The target was a protein of the DUF1871 family. Its sequence was: MTILEDVNEILFTKWDPIGVRGVAPADEYMSIAVEIIELCGDEADPSQIAKFLAEKRTQDMMIEMDKSTDARAAKEIAAVINARKVQ

The design was an 88-residue minibinder, which started as: GEEEARKKILKLIADFIRDHLENPDSISFEKSRKELVKKVKKELPPDAPELEKEVKEYLKEAWIYVFAYHYLGAKEELEAFLKFLESQ

Structure prediction before any mutation:
């Protein structure tokens, strides 16, 4: 599993603002996963990621704000990125 | 007014759905979604929270119905949503 695949899995299973589970393939959010990895430097900041997810939800998709979902997904994404980069 | 903006926005969403019905193999979801959102934001009046909520609900349904057509072949459901929008 690549770091990209791990981030996409969190976006698909824990974030999924459109509700594509059961409809679209599991890699539907892969381009967003790429953007997050490019956004992060040597250490992934969960607050930065949460802001990015909220902007994707509210600005790019025009879906209602959901701060708790975005924050929880961002924390898991940051943890995966930081664990992988240490290795 | 607000009702004129609503009709313009619903037409923009309906046009987006029709484009996906007519061009399923050549249209990019991400590009067409971003273009639709830009057009909708331009037409949405300031301080119209009820209209904005209605628009967000229709957009979310548009996203999922287009996905269902693209990946599951649910064409009739997408066509029904188009007819619903055109009746508003």
């Amino acid at each position: 599993m690549t770091i990209l695949e791990d981030v996409n899995e969190i976006l698909f299973t824990k974030w999924d603002p459109i509700g594509v589970r059961g409809v679209a393939p599991a890699d539907e959010y892969m381009s967003i996963a790429v953007e997050i990895i490019e956004l992060c430097g040597d250490e992934a900041d969960p607050s930065q990621i949460a802001k990015f997810l909220a902007e994707k939800r509210t600005q790019d998709m025009m879906i209602e704000m959901d701060k708790s979902t975005d924050a929880r997904a961002a924390k898991e994404i940051a943890a995966v990125i930081n664990a992988r980069k240490v290795q | 007014g607000e009702e004129e903006a609503r009709k313009k926005i619903l037409k923009l969403i309906a046009d987006f759905i029709r484009d996906h019905l007519e061009n399923p193999d050549s249209i990019s979801f991400e590009k067409s979604r971003k273009e639709l959102v830009k057009k909708v934001k331009k037409e949405l009046p300031p301080d119209a929270p009820e209209l904005e909520k209605e628009v967000k609900e229709y957009l979310k349904e548009a996203w999922i119905y287009v996905f269902a057509y693209h990946y599951l072949g649910a064409k009739e459901e997408l066509e029904a949503f188009l007819k619903f929008l055109e009746s508003q």

The site combined a largely nonpolar target loop (P17 to P25), a helical face bearing target E28, S31, I32 and E35, and a target segment from K56 to E64 that passed from helix into loop. Below, target residues are labelled as such, and all others belong to the binder. All structures and changes in binding were computed, and none was checked by experiment.

The first mutant, I64->V, was predicted to bind more weakly than the starting design. In helix 3 of the binder, I64 had rested against target V20. Valine is shorter by one carbon and may have reached this nonpolar surface less well, but the mutant could not be placed reliably on the target.

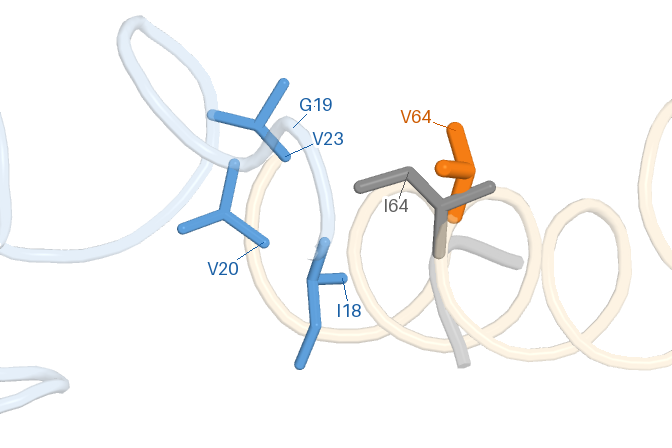
Close-up of I64->V, with the old side chain in gray, the new one in orange, and target I18, G19, V20 and V23 in blue. These views use one predicted model apiece and draw its polar contacts as dashes; the text goes by what most predictions agree on, which may be fewer bonds.

With F29->D and K41->R together, predicted binding was much stronger, and this mutant became the current lead. The loop residue F29 had only grazed target E28, and aspartate found no steady partner. In helix 2, R41 stayed against target M62 but exchanged the lysine's hydrogen bonds to target Q59 for one to the backbone of target T58. Nearby, E30 gained a salt bridge with target K56 while nearing the like charge of target D60, K34 settled against that aspartate, and R33 lost its hydrogen bond to the same residue's backbone. Neither substitution could be credited alone.

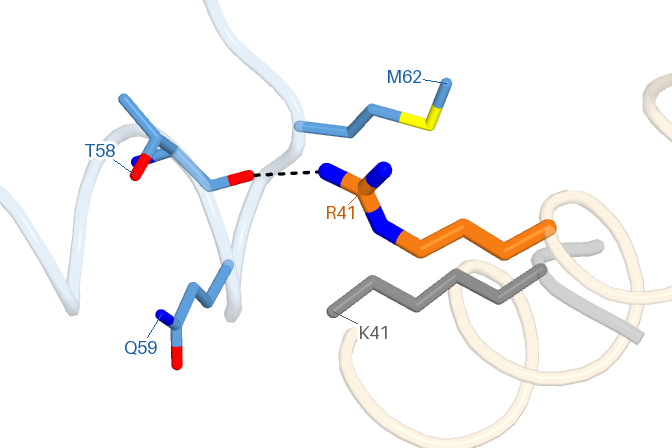
K41->R beside target T58, Q59 and M62.

The Y71->L mutant was expected to be a far weaker binder than the current lead. In helix 3, the tyrosine had lain against target A24 and P25 and hydrogen-bonded to target E28. Leucine has neither a broad ring nor a hydroxyl, which may explain why no dependable binding mode emerged.

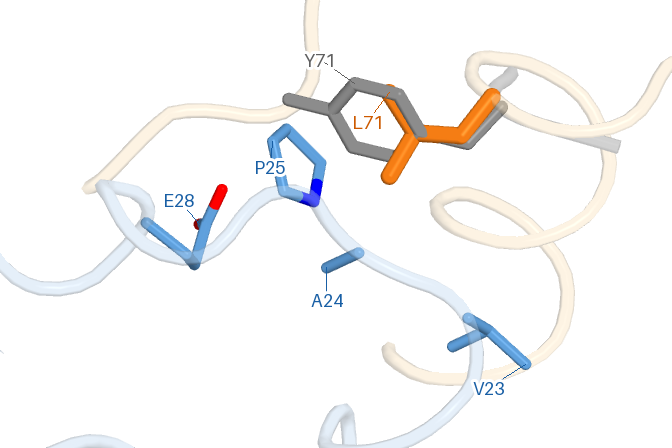
Y71->L with target V23, A24, P25 and E28.

The substitution F67->L, one helical turn away, was predicted to boost binding and was carried forward. Phenylalanine had packed against target I18, V20 and E28, whereas leucine only brushed them and target V23. Meanwhile, R33 gained a salt bridge with target E28, and E30 a hydrogen bond to target S31. The smaller side chain possibly left room for these polar pairings.

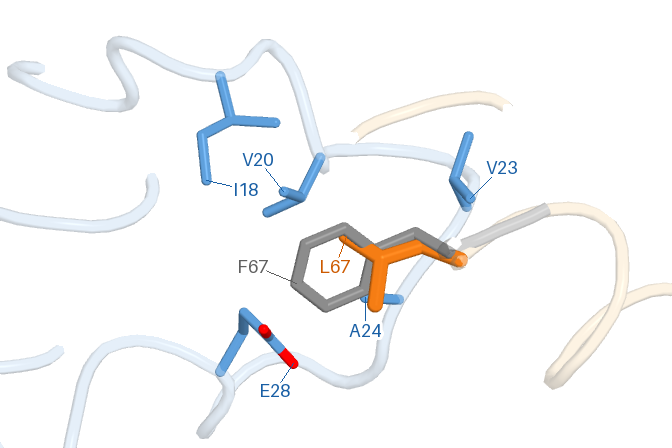
F67->L among target I18, V20, V23, A24 and E28.

Reversing a charge in helix 2 with E30->R left predicted binding about the same, and the current lead stood. Glutamate had paired with target K56 while lying near the acidic target E35 and D60. Arginine bridged to both acids, touched target I32 and kept the hydrogen bond to target S31, but now faced the like charge of target K56. This mixed patch apparently offered either residue both attraction and repulsion.

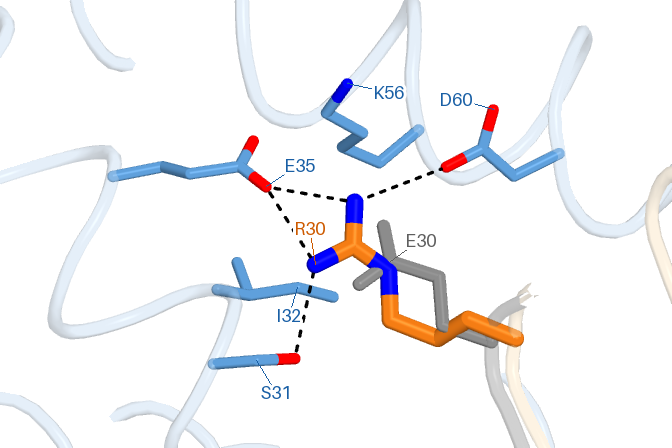
E30->R facing target S31, I32, E35, K56 and D60.

A mutant combining V37->G and I64->Y was predicted to bind much worse and was dropped. V37, in helix 2, had packed against target M61 and M62, while glycine made only glancing contact. Y64 touched target V23, as isoleucine had. Lost methionine packing, a helix loosened by glycine or the bulk of tyrosine could each have contributed.

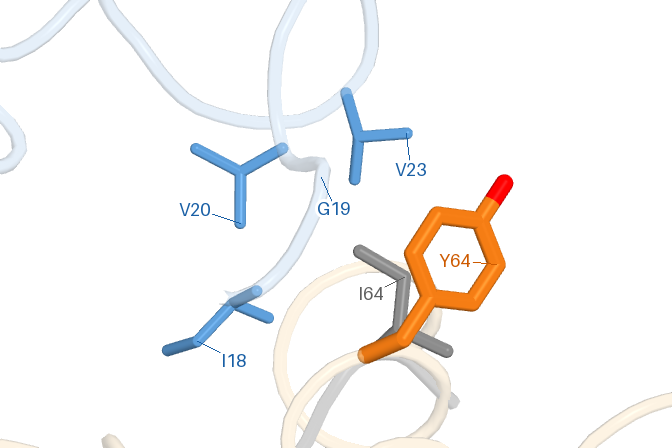
I64->Y near target I18, G19, V20 and V23.

Predicted binding was also far weaker with R41->F, which yielded no trustworthy model of the complex. Arginine had both lain along target M62 and donated a hydrogen bond to the backbone of target T58. Phenylalanine is rigid and has no side-chain donor, so it probably could not fill this dual role.

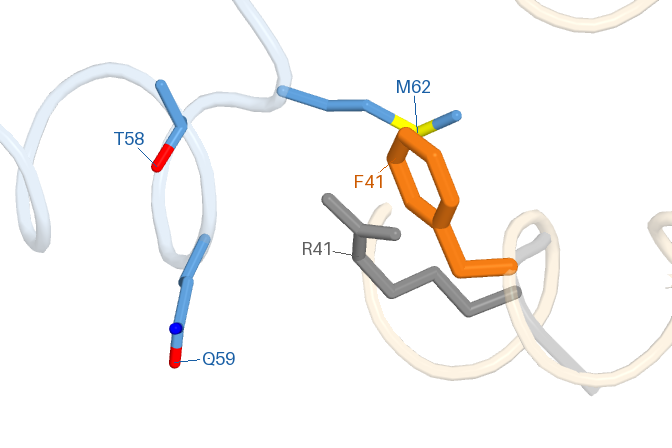
R41->F, laid onto the earlier design's pose, with target T58, Q59 and M62.

The substitution E30->Y was predicted to diminish binding sharply. Tyrosine packed against target I32, K56 and D60 and hydrogen-bonded to the latter two, but gave up the salt bridge to target K56 and the hydrogen bond to target S31. W63 and I64 also lost contact with target I63 and V23, respectively, suggesting that the ring disturbed the fit elsewhere.

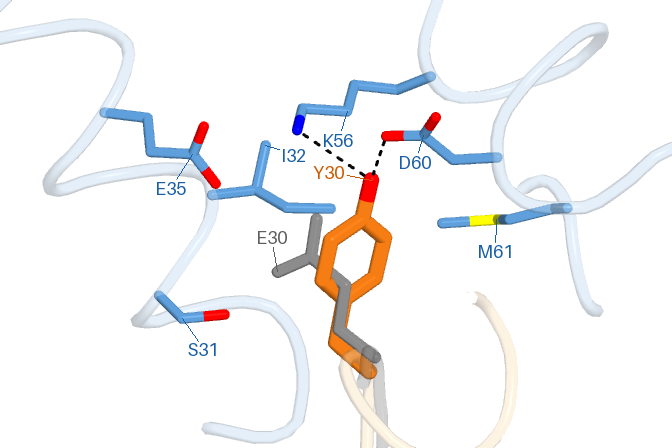
E30->Y with target S31, I32, E35, K56, D60 and M61.

The K56->R mutant was predicted to bind about as well as the current lead and was not kept. This helix 3 residue stayed against target M62 but lost its packing and salt bridge with target E64, implying that the ion pair added little.

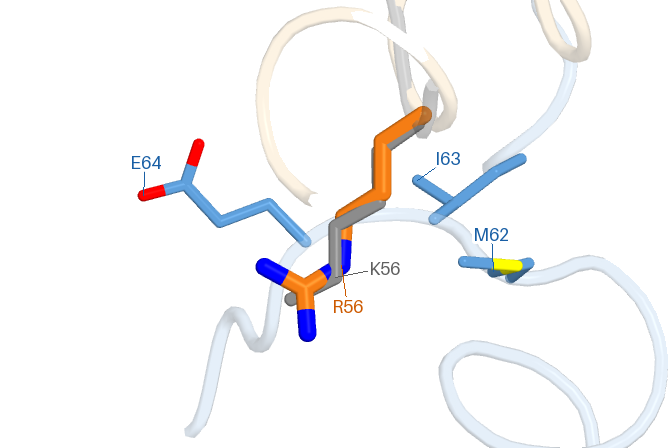
Binder K56->R next to target M62, I63 and E64.

With E30->K, the design was expected to be a weaker binder. Lysine kept the hydrogen bond to target S31 but formed no salt bridge, and R33 lost its contacts with target I18 and E28, although K34 gained a bridge to target D60. Position 30 thus seemed to favor that hydrogen bond combined with a salt bridge of its own, which glutamate and arginine achieved and lysine and tyrosine did not.

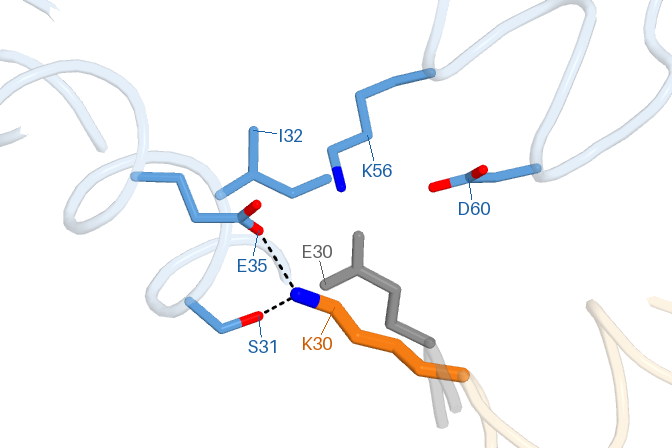
E30->K opposite target S31, I32, E35, K56 and D60.

The W63->Y mutant was predicted to bind more tightly and became the current lead. In helix 3, tyrosine preserved the tryptophan's packing against target I18 and I63 and its hydrogen bond to the backbone of target M61, and it additionally packed against that methionine. K60 and I64 both gained contact with target I18, so the smaller ring may have let the helix sit closer.

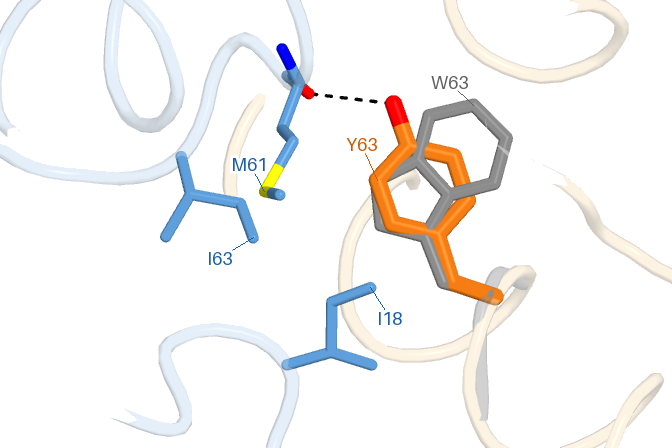
W63->Y among target I18, M61 and I63.

Predicted binding was essentially unchanged by L72->Q, which was not retained. Further along helix 3, leucine's nonpolar contact with target V23 gave way to a hydrogen bond to the backbone of target G22, apparently an even trade.

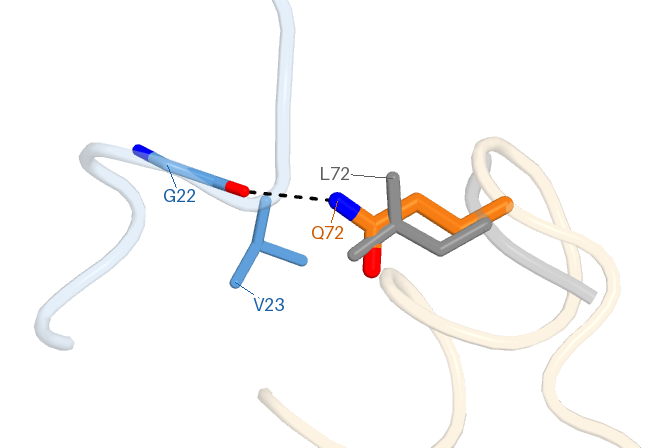
L72->Q beside target G22 and V23.

Together, L12->D and I27->G made little difference to predicted binding, and the current lead remained. Neither position, in helix 1 and a loop respectively, engaged the target steadily before or after. Y71 picked up a hydrogen bond to target E28, which the current lead lacked, without evident benefit.

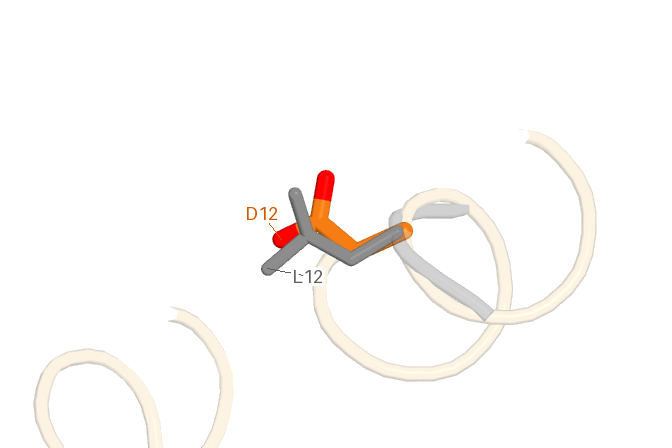
L12->D, with no target residue close enough to be drawn.

The mutant carrying K8->E and R41->K was expected to be a comparable binder and was not adopted. Position 8, in helix 1, had no lasting target contact. Lysine at 41 kept the packing against target M62 and hydrogen-bonded to target Q59 in place of target T58. Either long, basic residue therefore seemed suitable, hinting that F29->D had mattered in the earlier gain, although it was never tested alone.

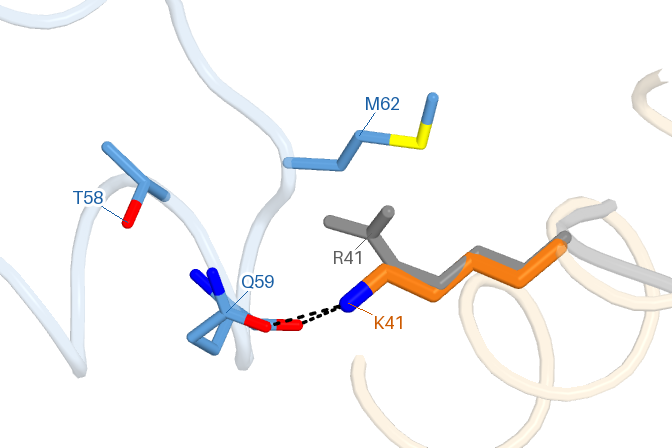
R41->K with target T58, Q59 and M62.

The V55->W mutant was predicted to bind worse. In helix 3, valine had lightly touched target M62, and tryptophan made no stable target contact. So small a loss did not readily explain the result, though the large ring may have crowded the binder's own helices.

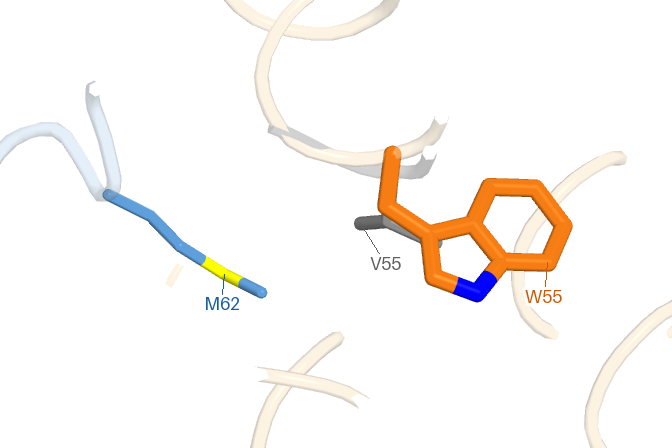
V55->W near target M62.

After E57->K, predicted binding stayed level, and the substitution was left out. Neither side chain at this helix 3 position had a steady partner on the target, consistent with an indifference to charge.

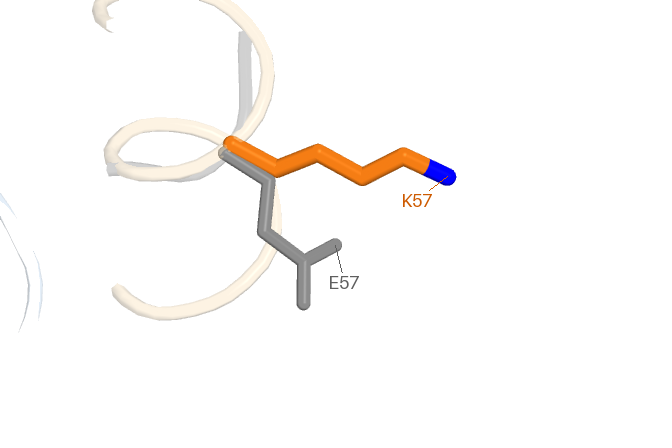
E57->K, with no target residue near enough to show.

On its own, L12->D likewise had no clear effect on predicted binding and was not carried forward. As before, this helix 1 position stayed out of the interface.

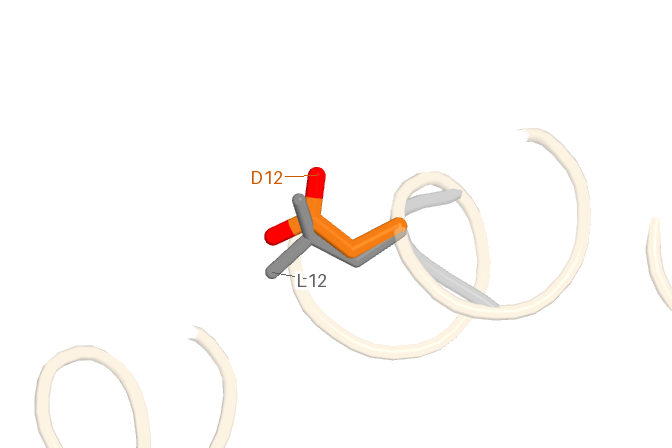
L12->D, with no target residue within drawing range.

The substitution I64->N was predicted to diminish binding. Isoleucine had packed against target I18, V20 and V23, whereas asparagine hydrogen-bonded to the backbone of target I18 and G19. Those bonds probably did not repay the lost packing and the cost of stripping water from an amide. Taken with the valine result, this suggested a need for both nonpolar character and sufficient reach.

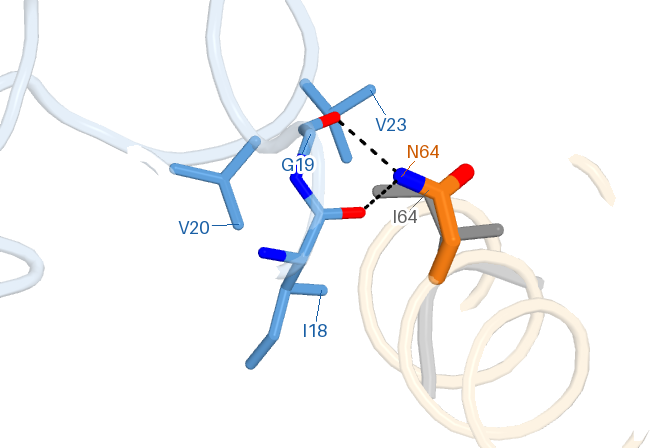
I64->N against target I18, G19, V20 and V23.

The best design carried F29->D, K41->R, W63->Y and F67->L. It had a confidently modelled interface and was predicted to bind far more tightly than the starting design. Its sequence was: GEEEARKKILKLIADFIRDHLENPDSISDEKSRKELVKKVRKELPPDAPELEKEVKEYLKEAYIYVLAYHYLGAKEELEAFLKFLESQ

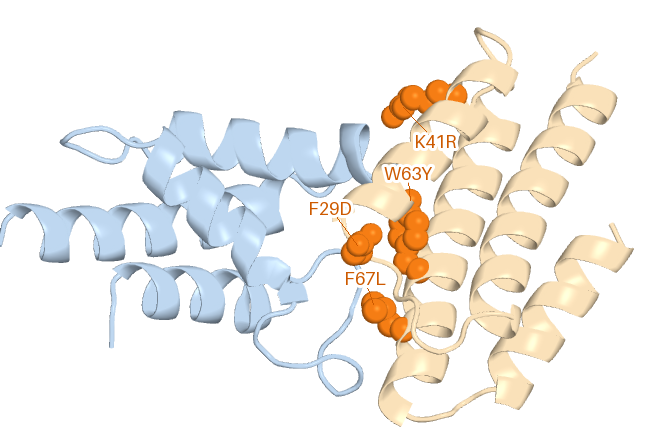
The whole final complex, with the target in pale blue, the binder in pale orange and the side chains that differ from the start as orange spheres.

Overall, the predictions favored a binder whose helices 2 and 3 covered two nonpolar patches. V37, V40, R41, K56 and L59 surrounded target M62, while K60, Y63, I64, Y71 and L72 lined the target loop from I18 to P25. The preferred side chains were tyrosine at 63, isoleucine at 64, leucine over phenylalanine at 67, and tyrosine at 71. Position 41 suited arginine or lysine, which could pack while reaching the target backbone, and position 30 suited glutamate or arginine, which formed both a hydrogen bond and a salt bridge. D29 accompanied the large predicted gain, though its role remained unresolved. The predictions disfavored the aromatics tried at 30, 41 and 55, lysine at 30, a shorter or polar residue at 64, leucine at 71, and glycine at 37 combined with tyrosine at 64.